Target, an N-acetyltransferase domain-containing protein from Bacillota: MQISNKDILIRRATQHDATLLTTWWNDGKIMAHAGFPHGIHTSVEEVIQQLITDNKKRLIIEYQHQPIGEMCYFSHSSHCVEIGIKICVLNLQNHGLGKQALKLLISYLFSKGYKRIILSTDLSNKRAQHVYETLGFQIYDIQHDYWQDPQGQMHSAIFYELFPSTFISTKKL

Starting binder, a nanobody (numbered sequentially along the chain): EVQLVESGGGLVQTGDSLRLSCAASGSTSLLINPAWFRQAPGKQRELVARVASAFMDIYADFAKVRFTISRDTAKQTVYLQMSSLRPEDTAVYYCAVARLGQEYWGQGTQVTVSS

Predicted structure:
């Protein structure tokens, strides 16, 4: 699978991406909104095993032929798919690249016949919440004190859903 | 109206492996952020593993190397693969899911690891 517009390419992650993913996942600035302000402390070997064994589709976002972040999707049924996104090159955040990548993946998934796209983010991540709402995502659940990070801190999550009829896809990228 | 049923527990020896299963029934789409917890006698319930996001599974320190959480949405089932079991892993293991501001729990399955 490979989808693109003039600026962004989205492709499957492979084992050749494992060193890069390890670097990103161990970086606390990148991982802070995911609940890991000090990174997850993983190894390249553990990342390779995760890429082999997990049953989600992990994707790399490229901009100007350089990896800048990752996405994933996981099919819950023929009608419902869960997604995630993270722009990992920090100086490229807030430049609209994440929104462009989301539009590409959302359009692809709806074209594959999915009727509902879901995602979640930390309740404290107001920037991501705003981006999802501008695309037409609507809140369907909030889970307070949903999980505990390795430092013992409790995290809350907000859950969004999107349908083909509510997707705001007509604005230019 | 969400029901969770754990299975696969039992009495095993130190060093053995077990796979726990948690079958979900009732309203669908239950496996978004499933988790496994455990509670040993006289201790508080503690997280073992959770699917925390589309990207990331979370493991307690004792589980990071030895346990793997996974989902099979076709079967509406979440698994915990446990290896290199130790006596301190003896506990009742519970699966949990969250939906619509509510957390649902199974009845638990006992795992006993003898030395």
């Amino acid at each position: 699978m490979q989808i693109s517009n003039k600026d962004i390419l989205i492709r499957r992650a492979t084992q050749h991406d494992a060193t890069l993913l390890t670097t990103w996942w161990n970086d606390g600035k990148i991982m802070a909104h995911a609940g890991f302000p000090h990174g997850i402390h993983t190894s390249v070997e553990e990342v390779i095993q995760q890429l082999i064994t997990d049953n989600k589709k992990r994707l790399i976002i490229e901009y100007q032929h350089q990896p800048i972040g990752e996405m994933c999707y996981f099919s819950h049924s023929s009608h419902c798919v869960e997604i995630g996104i993270k722009i990992c090159v920090l100086n490229l955040q807030n430049h609209g690249l994440g929104k462009q990548a989301l539009k590409l993946l959302i359009s692809y998934l709806f074209s594959k016949g999915y009727k509902r796209i879901i995602l979640s983010t930390d309740l404290s991540n107001k920037r991501a919440q705003h981006v999802y709402e501008t695309l037409g995502f609507q809140i369907y659940d909030i889970q307070h004190d949903y999980w505990q990070d390795p430092q013992g801190q409790m995290h809350s999550a907000i859950f969004y859903e999107l349908f083909p009829s509510t997707f705001i896809s007509t604005k230019k990228l | 109206e969400v029901q969770l049923v754990e299975s696969g527990g039992g009495l095993v020896q130190t060093g053995d492996s077990l796979r726990l299963s948690c079958a979900a029934s009732g309203s669908t789409s239950l496996l978004i952020n499933p988790a496994w917890f455990r509670q040993a006698p006289g201790k508080q319930r503690e997280l073992v593993a959770r699917v925390a996001s589309a990207f990331m599974d979370i493991y307690a320190d004792f589980a990071k190397v030895r346990f793997t959480i996974s989902r099979d949405t076709a079967k509406q089932t979440v698994y915990l693969q446990m290896s290199s079991l130790r006596p301190e892993d003896t506990a009742v293991y519970y699966c949990a899911v969250a939906r619509l501001g509510q957390e649902y729990w199974g009845q638990g399955t006992q795992v006993t690891v003898s030395s």

All structures and outcomes here come from comparing computed predictions, and none is measured.

## Variant 1

The binder is altered by I32->Y and L100->N, and its predicted grip tightens. In CDR1, I32 rests against target I118 and F159. Tyrosine keeps F159, adds target Q143 and Y146, and hydrogen-bonds to D141. In CDR3, the backbone hydrogen bond at position 100 moves from target D141 to Q143. A ring with a polar tip plausibly suits this mixed surface, though neither edit is isolated. Both enter the parent sequence.

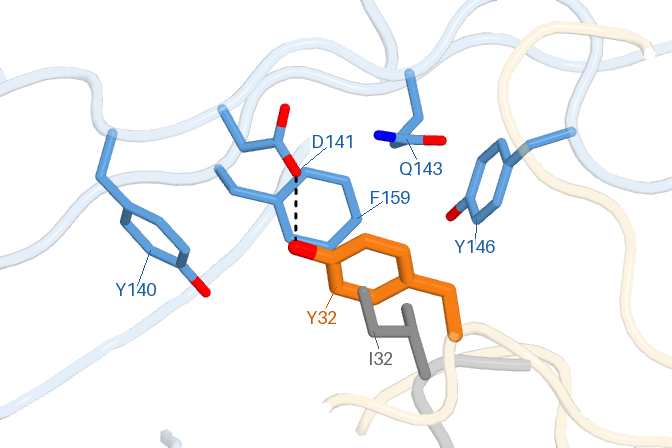
I32->Y, with the old binder laid onto the new pose: old side chain gray, new orange, and target Y140, D141, Q143, Y146 and F159 blue. The close-ups each come from a single predicted structure, whose polar contacts are dashed; the discussion ignores those that don't recur across predictions.

## Variant 2

The modelled interaction between the target and the A98->V variant is essentially unaffected. Alanine and valine both lie against target Y146, so the extra methyl groups find no new partner. The edit is dropped.

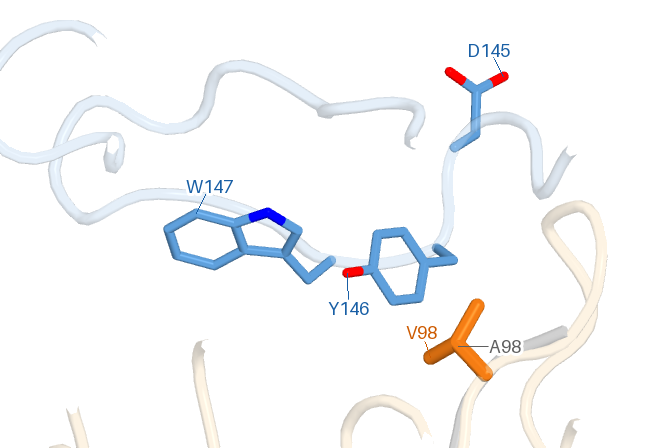
A98->V beside target D145, Y146 and W147.

## Variant 3

Within the binder, L30->I, A98->R and G101->N increase predicted affinity. Arginine trades alanine's contact with target Y146 for M154 and a hydrogen bond to the D145 backbone. Position 30 loses target Y140, and position 101 loses its backbone bond to target H144. Arginine's reach may outweigh those losses, but its share is untested. All three edits carry forward.

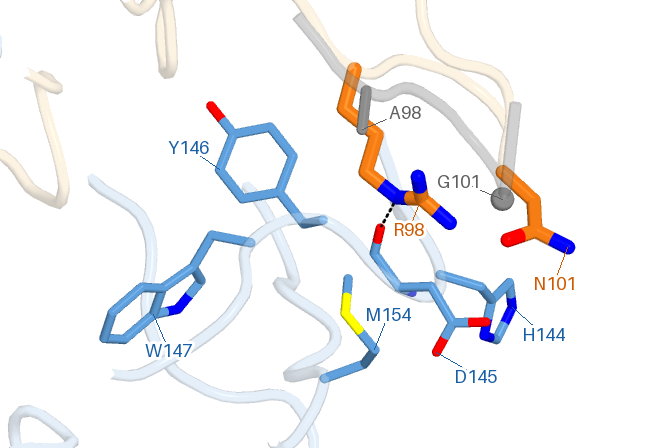
A98->R and G101->N near target H144, D145, Y146 and M154.

## Variant 4

The computed affinity conferred by A54->Q, M56->Y and R98->K roughly equals that of the parent sequence. In CDR2, tyrosine keeps methionine's target neighbors (W25, M31, F36, I40), adds A34 and K86, and hydrogen-bonds to E70. However, binder Q54 loses the backbone bond to target K56, and binder K98 the bond to target D145. Gains and losses may cancel. None is kept.

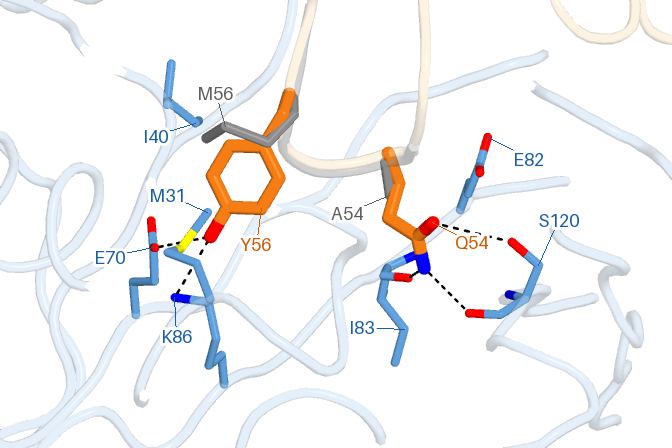
M56->Y and A54->Q among target M31, I40, E70, E82, K86 and S120.

## Variant 5

With I58->T, Y59->T and R99->L, the binder is expected to bind less readily. Binder I58 sits against target F36 and W147, whereas the smaller, more polar threonine only grazes F36. Positions 59 and 99 make little contact before or after, so lost hydrophobic packing is the likeliest cause. The parent sequence stands.

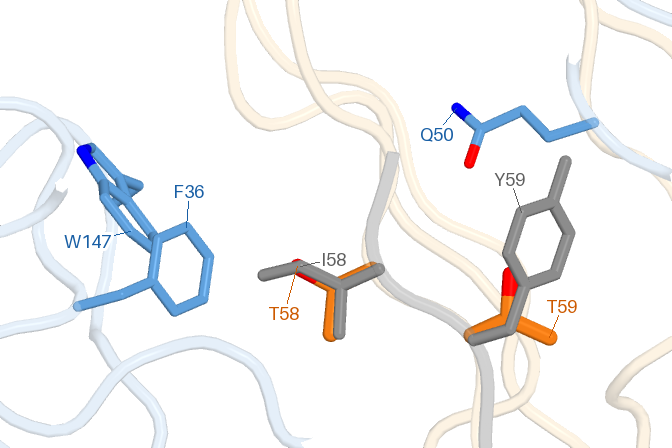
I58->T and Y59->T with target F36, Q50 and W147.

## Variant 6

R98->Y with N100->G versus the parent sequence: weaker predicted binding. Tyrosine leans on target Y146 but gives up arginine's bond to target D145 and contact with M154. Glycine retains the backbone bond to target Q143 but has no side chain to make asparagine's second one. Either polar loss could matter, and both edits are dropped.

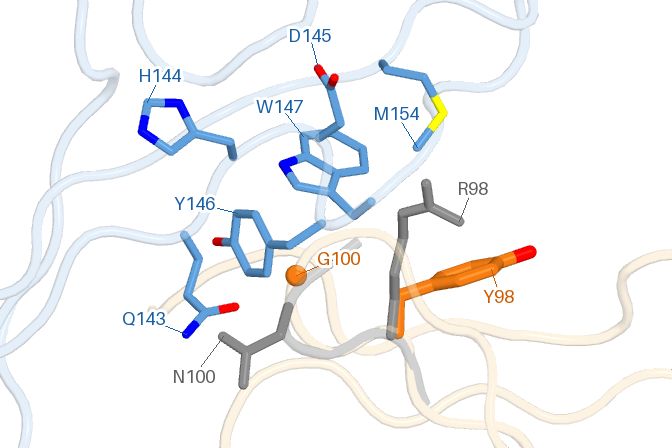
R98->Y and N100->G near target Q143, D145, Y146 and M154.

## Variant 7

The binder is altered by N33->L and D57->E, and its modelled grip loosens. Leucine replaces asparagine's hydrogen bonding to target Y146 with packing against Q143, Y146 and F159. Glutamate preserves the salt bridge to target K56. Elsewhere, binder M56 leaves target W25, and binder K64 and V65 leave target E46, suggesting a wider shift that either edit could cause. Neither is kept.

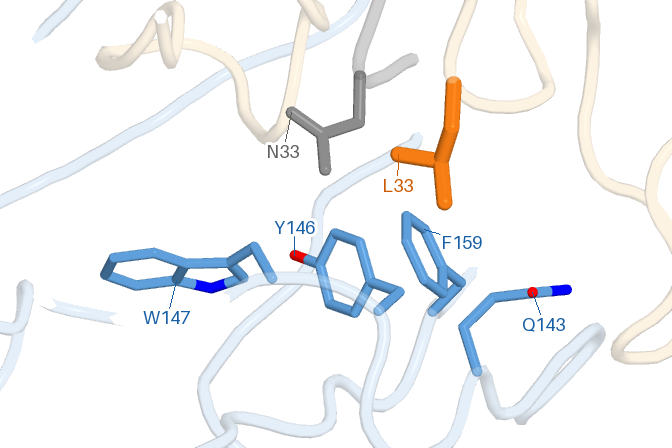
N33->L among target Q143, Y146, W147 and F159.

## Variant 8

The predicted interaction between the target and the variant carrying A54->S and F55->R is about the same. Serine adds a hydrogen bond to target E82. Arginine retains most of phenylalanine's contacts and forms a salt bridge with target E70. These new bonds may only repay the cost of stripping water from polar groups. The parent sequence is unchanged.

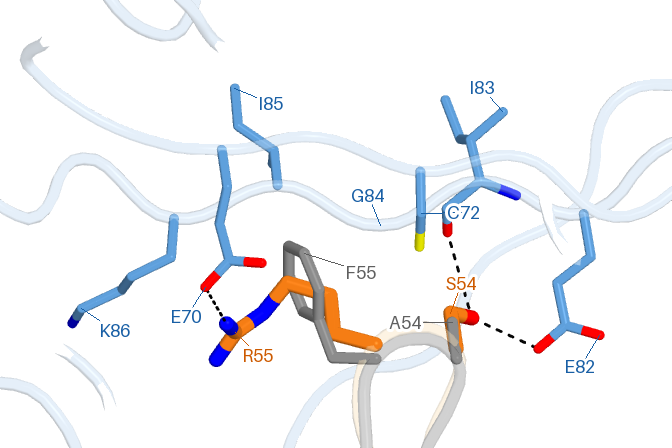
F55->R and A54->S beside target E70, C72, E82 and K86.

## Variant 9

Within the binder, I58->R and R99->L decrease predicted affinity. Arginine still meets target F36, reaches P150 and bonds to the G35 backbone, but loses W147. Position 99 only brushes target Q143 either way. A charge may suit this aromatic patch poorly, although R99->L, shared with variant 5, could contribute to both declines. Both edits are discarded.

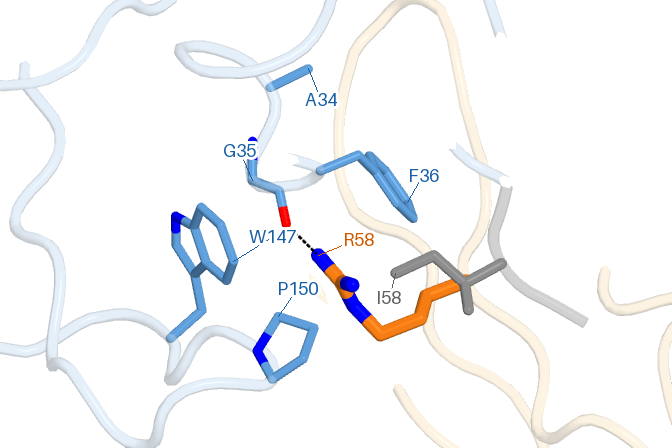
I58->R near target G35, F36, W147 and P150.

## Variant 10

The computed affinity conferred by F55->L exceeds that of the parent sequence. Both CDR2 residues nestle among target E70, M71, C72, G84, I85 and K86, with a backbone bond to target R58. The unchanged contacts do not explain the gain; perhaps the smaller, more flexible leucine fits with less strain. It joins the parent sequence.

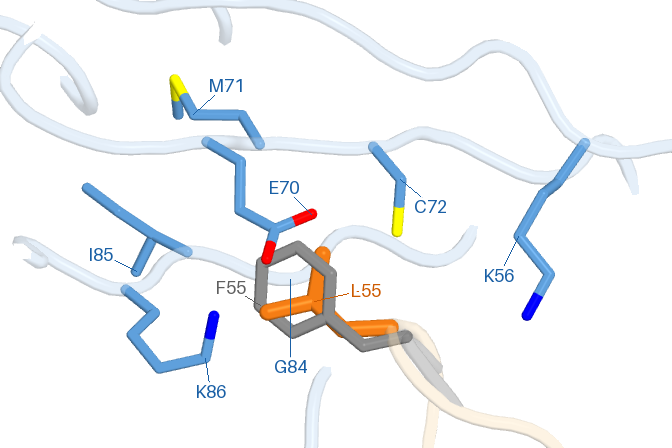
F55->L among target E70, M71, C72, G84, I85 and K86.

## Variant 11

With Y32->M and A54->G, the binder is predicted to bind far less readily. Methionine keeps target I118 and F159, exchanging H76 for E82. Glycine loses alanine's backbone bond to target K56 and its firm contact with E82. Removing the ring, making CDR2 more flexible, or both may be responsible. Neither edit is retained.

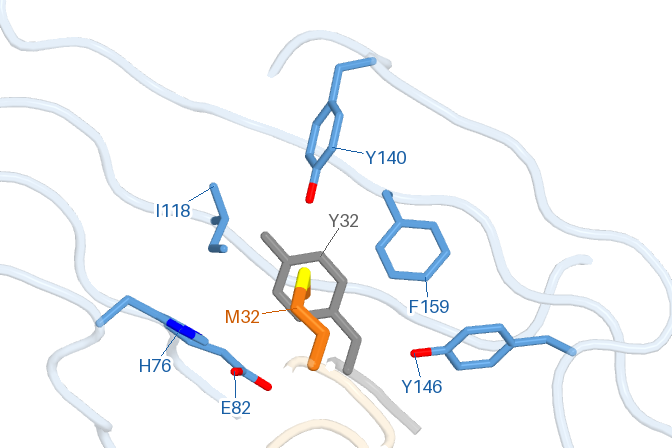
Y32->M with target H76, E82, I118 and F159.

## Variant 12

N33->L with I58->F versus the parent sequence: stronger predicted binding. Leucine gives up a hydrogen bond to the target Y146 backbone and lies against both Y146 and W147. Phenylalanine, like isoleucine, meets target F36, possibly pairing ring with ring. Since N33->L also appears in the weaker variant 7, the difference may lie in its companion edit or the intervening F55->L. Both edits carry forward.

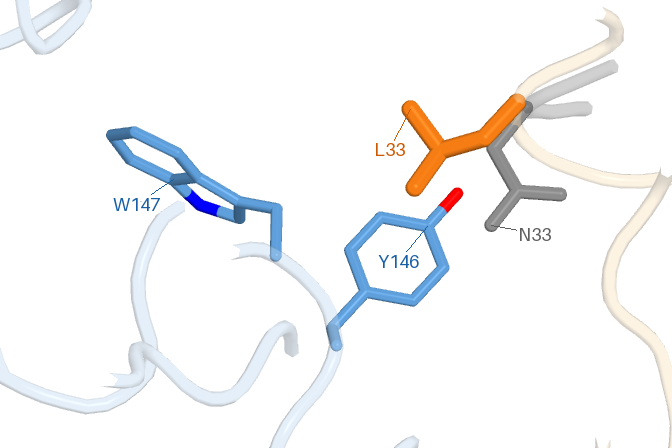
N33->L beside target Y146 and W147.

## Variant 13

The binder is altered by L33->W, R99->S and N101->Q, and its predicted grip loosens sharply. Tryptophan reaches target A157 and F159 but loses W147, while binder Y32 comes off target Y146, suggesting crowding. Glutamine touches target H144 but lacks asparagine's hydrogen bonds to Q143 and H144. Position 99 remains marginal. Either loop could account for the drop, and all three edits are rejected.

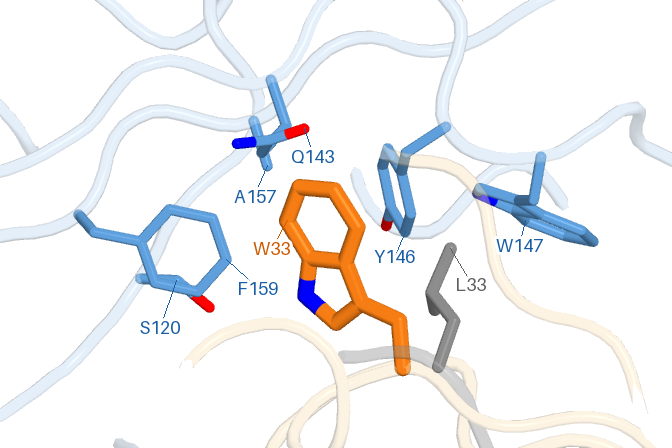
L33->W among target Y146, W147, A157 and F159.

## Variant 14

The modelled interaction between the target and the variant carrying Y32->F, R99->N and N100->L suffers greatly. Lacking tyrosine's hydroxyl, phenylalanine loses the bond to target D141 and moves from Q143 and Y146 toward Y140. Positions 99 and 100 still only skim the surface, but binder N101 loses its backbone bond to target Q143. The broken polar network is a plausible cause. The parent sequence stands.

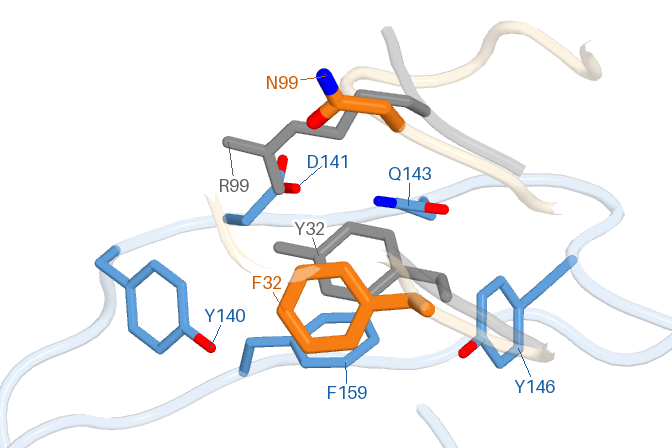
Y32->F and R99->N near target Y140, D141, Q143 and Y146.

## Variant 15

Within the binder, L33->M and D57->S greatly decrease predicted affinity. Methionine holds target Y146 but not W147. Serine removes a like-charge pairing with target D54, but also the salt bridge to target K56. That relief apparently cannot offset the combined losses. Both edits are dropped.

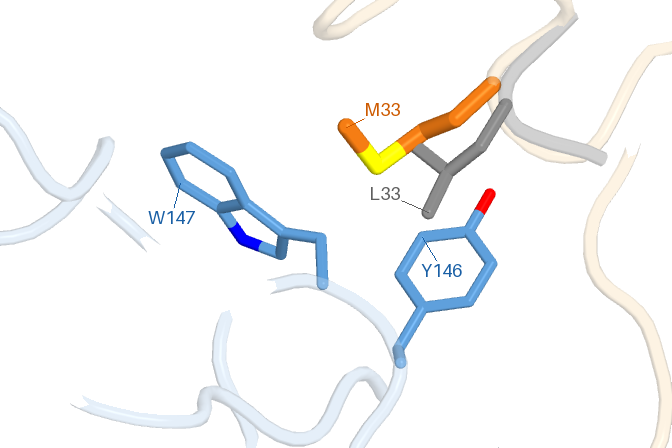
L33->M beside target Y146 and W147.

## Variant 16

The computed affinity conferred by I30->W trails that of the parent sequence. Both CDR1 residues touch target H76, so the larger ring gains no partner. Meanwhile binder N101 loses its bonds to target Q143 and H144, suggesting that bulk here disturbs CDR3 indirectly. The edit is not kept.

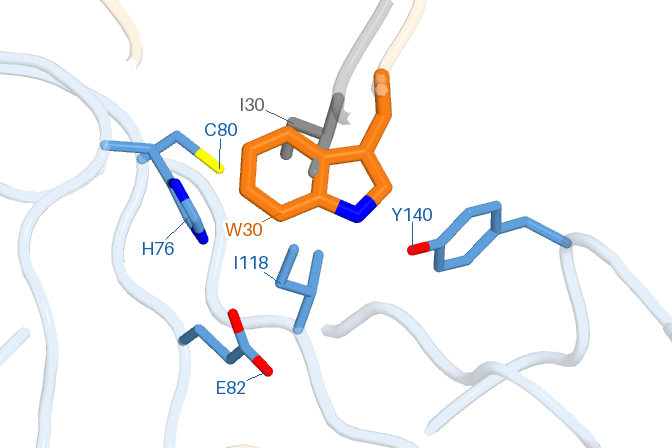
I30->W near target H76, C80, E82, I118 and Y140.

## What the predictions favor

Variant 12 is the best overall, with far better predicted binding than the start. It carries L30->I, I32->Y, N33->L, F55->L, I58->F, A98->R, L100->N and G101->N.

Final sequence: EVQLVESGGGLVQTGDSLRLSCAASGSTSILYLPAWFRQAPGKQRELVARVASALMDFYADFAKVRFTISRDTAKQTVYLQMSSLRPEDTAVYYCAVRRNNQEYWGQGTQVTVSS

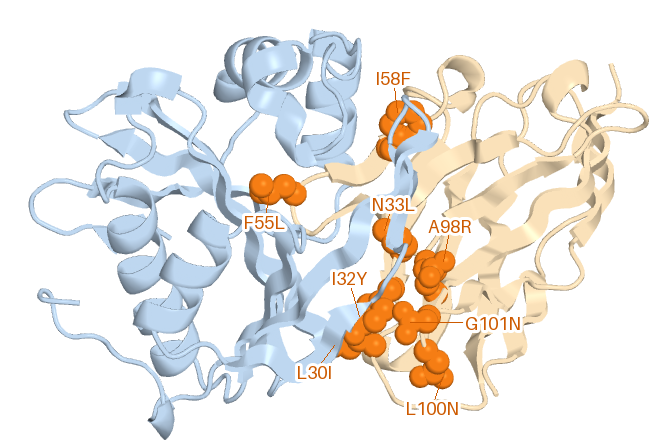
The final complex, with the target pale blue, the binder pale orange and side chains that differ from the start as orange spheres.

In CDR2, the predictions favor leucine at 55 against the target strands bearing E70 and G84, the only gain traced to a single edit. Grouped edits suggest keeping alanine at 54, an acid at 57 for target K56, and a hydrophobic residue such as phenylalanine at 58 for target F36. The binder's framework also contributes, with R71 forming a salt bridge to target E82.

Along the target stretch from D141 to W147, they favor hydrogen bonds alongside moderate hydrophobic packing: binder Y32 with its hydroxyl, L33 against the aromatic rings, and R98 and N101 reaching the target's backbone.

They disfavor tryptophan at binder position 30. Less certainly, because the edits come in groups, they disfavor tryptophan or methionine at 33, glycine at 54, polar residues at 58, and loss of the tyrosine at 32 or the charge at 57.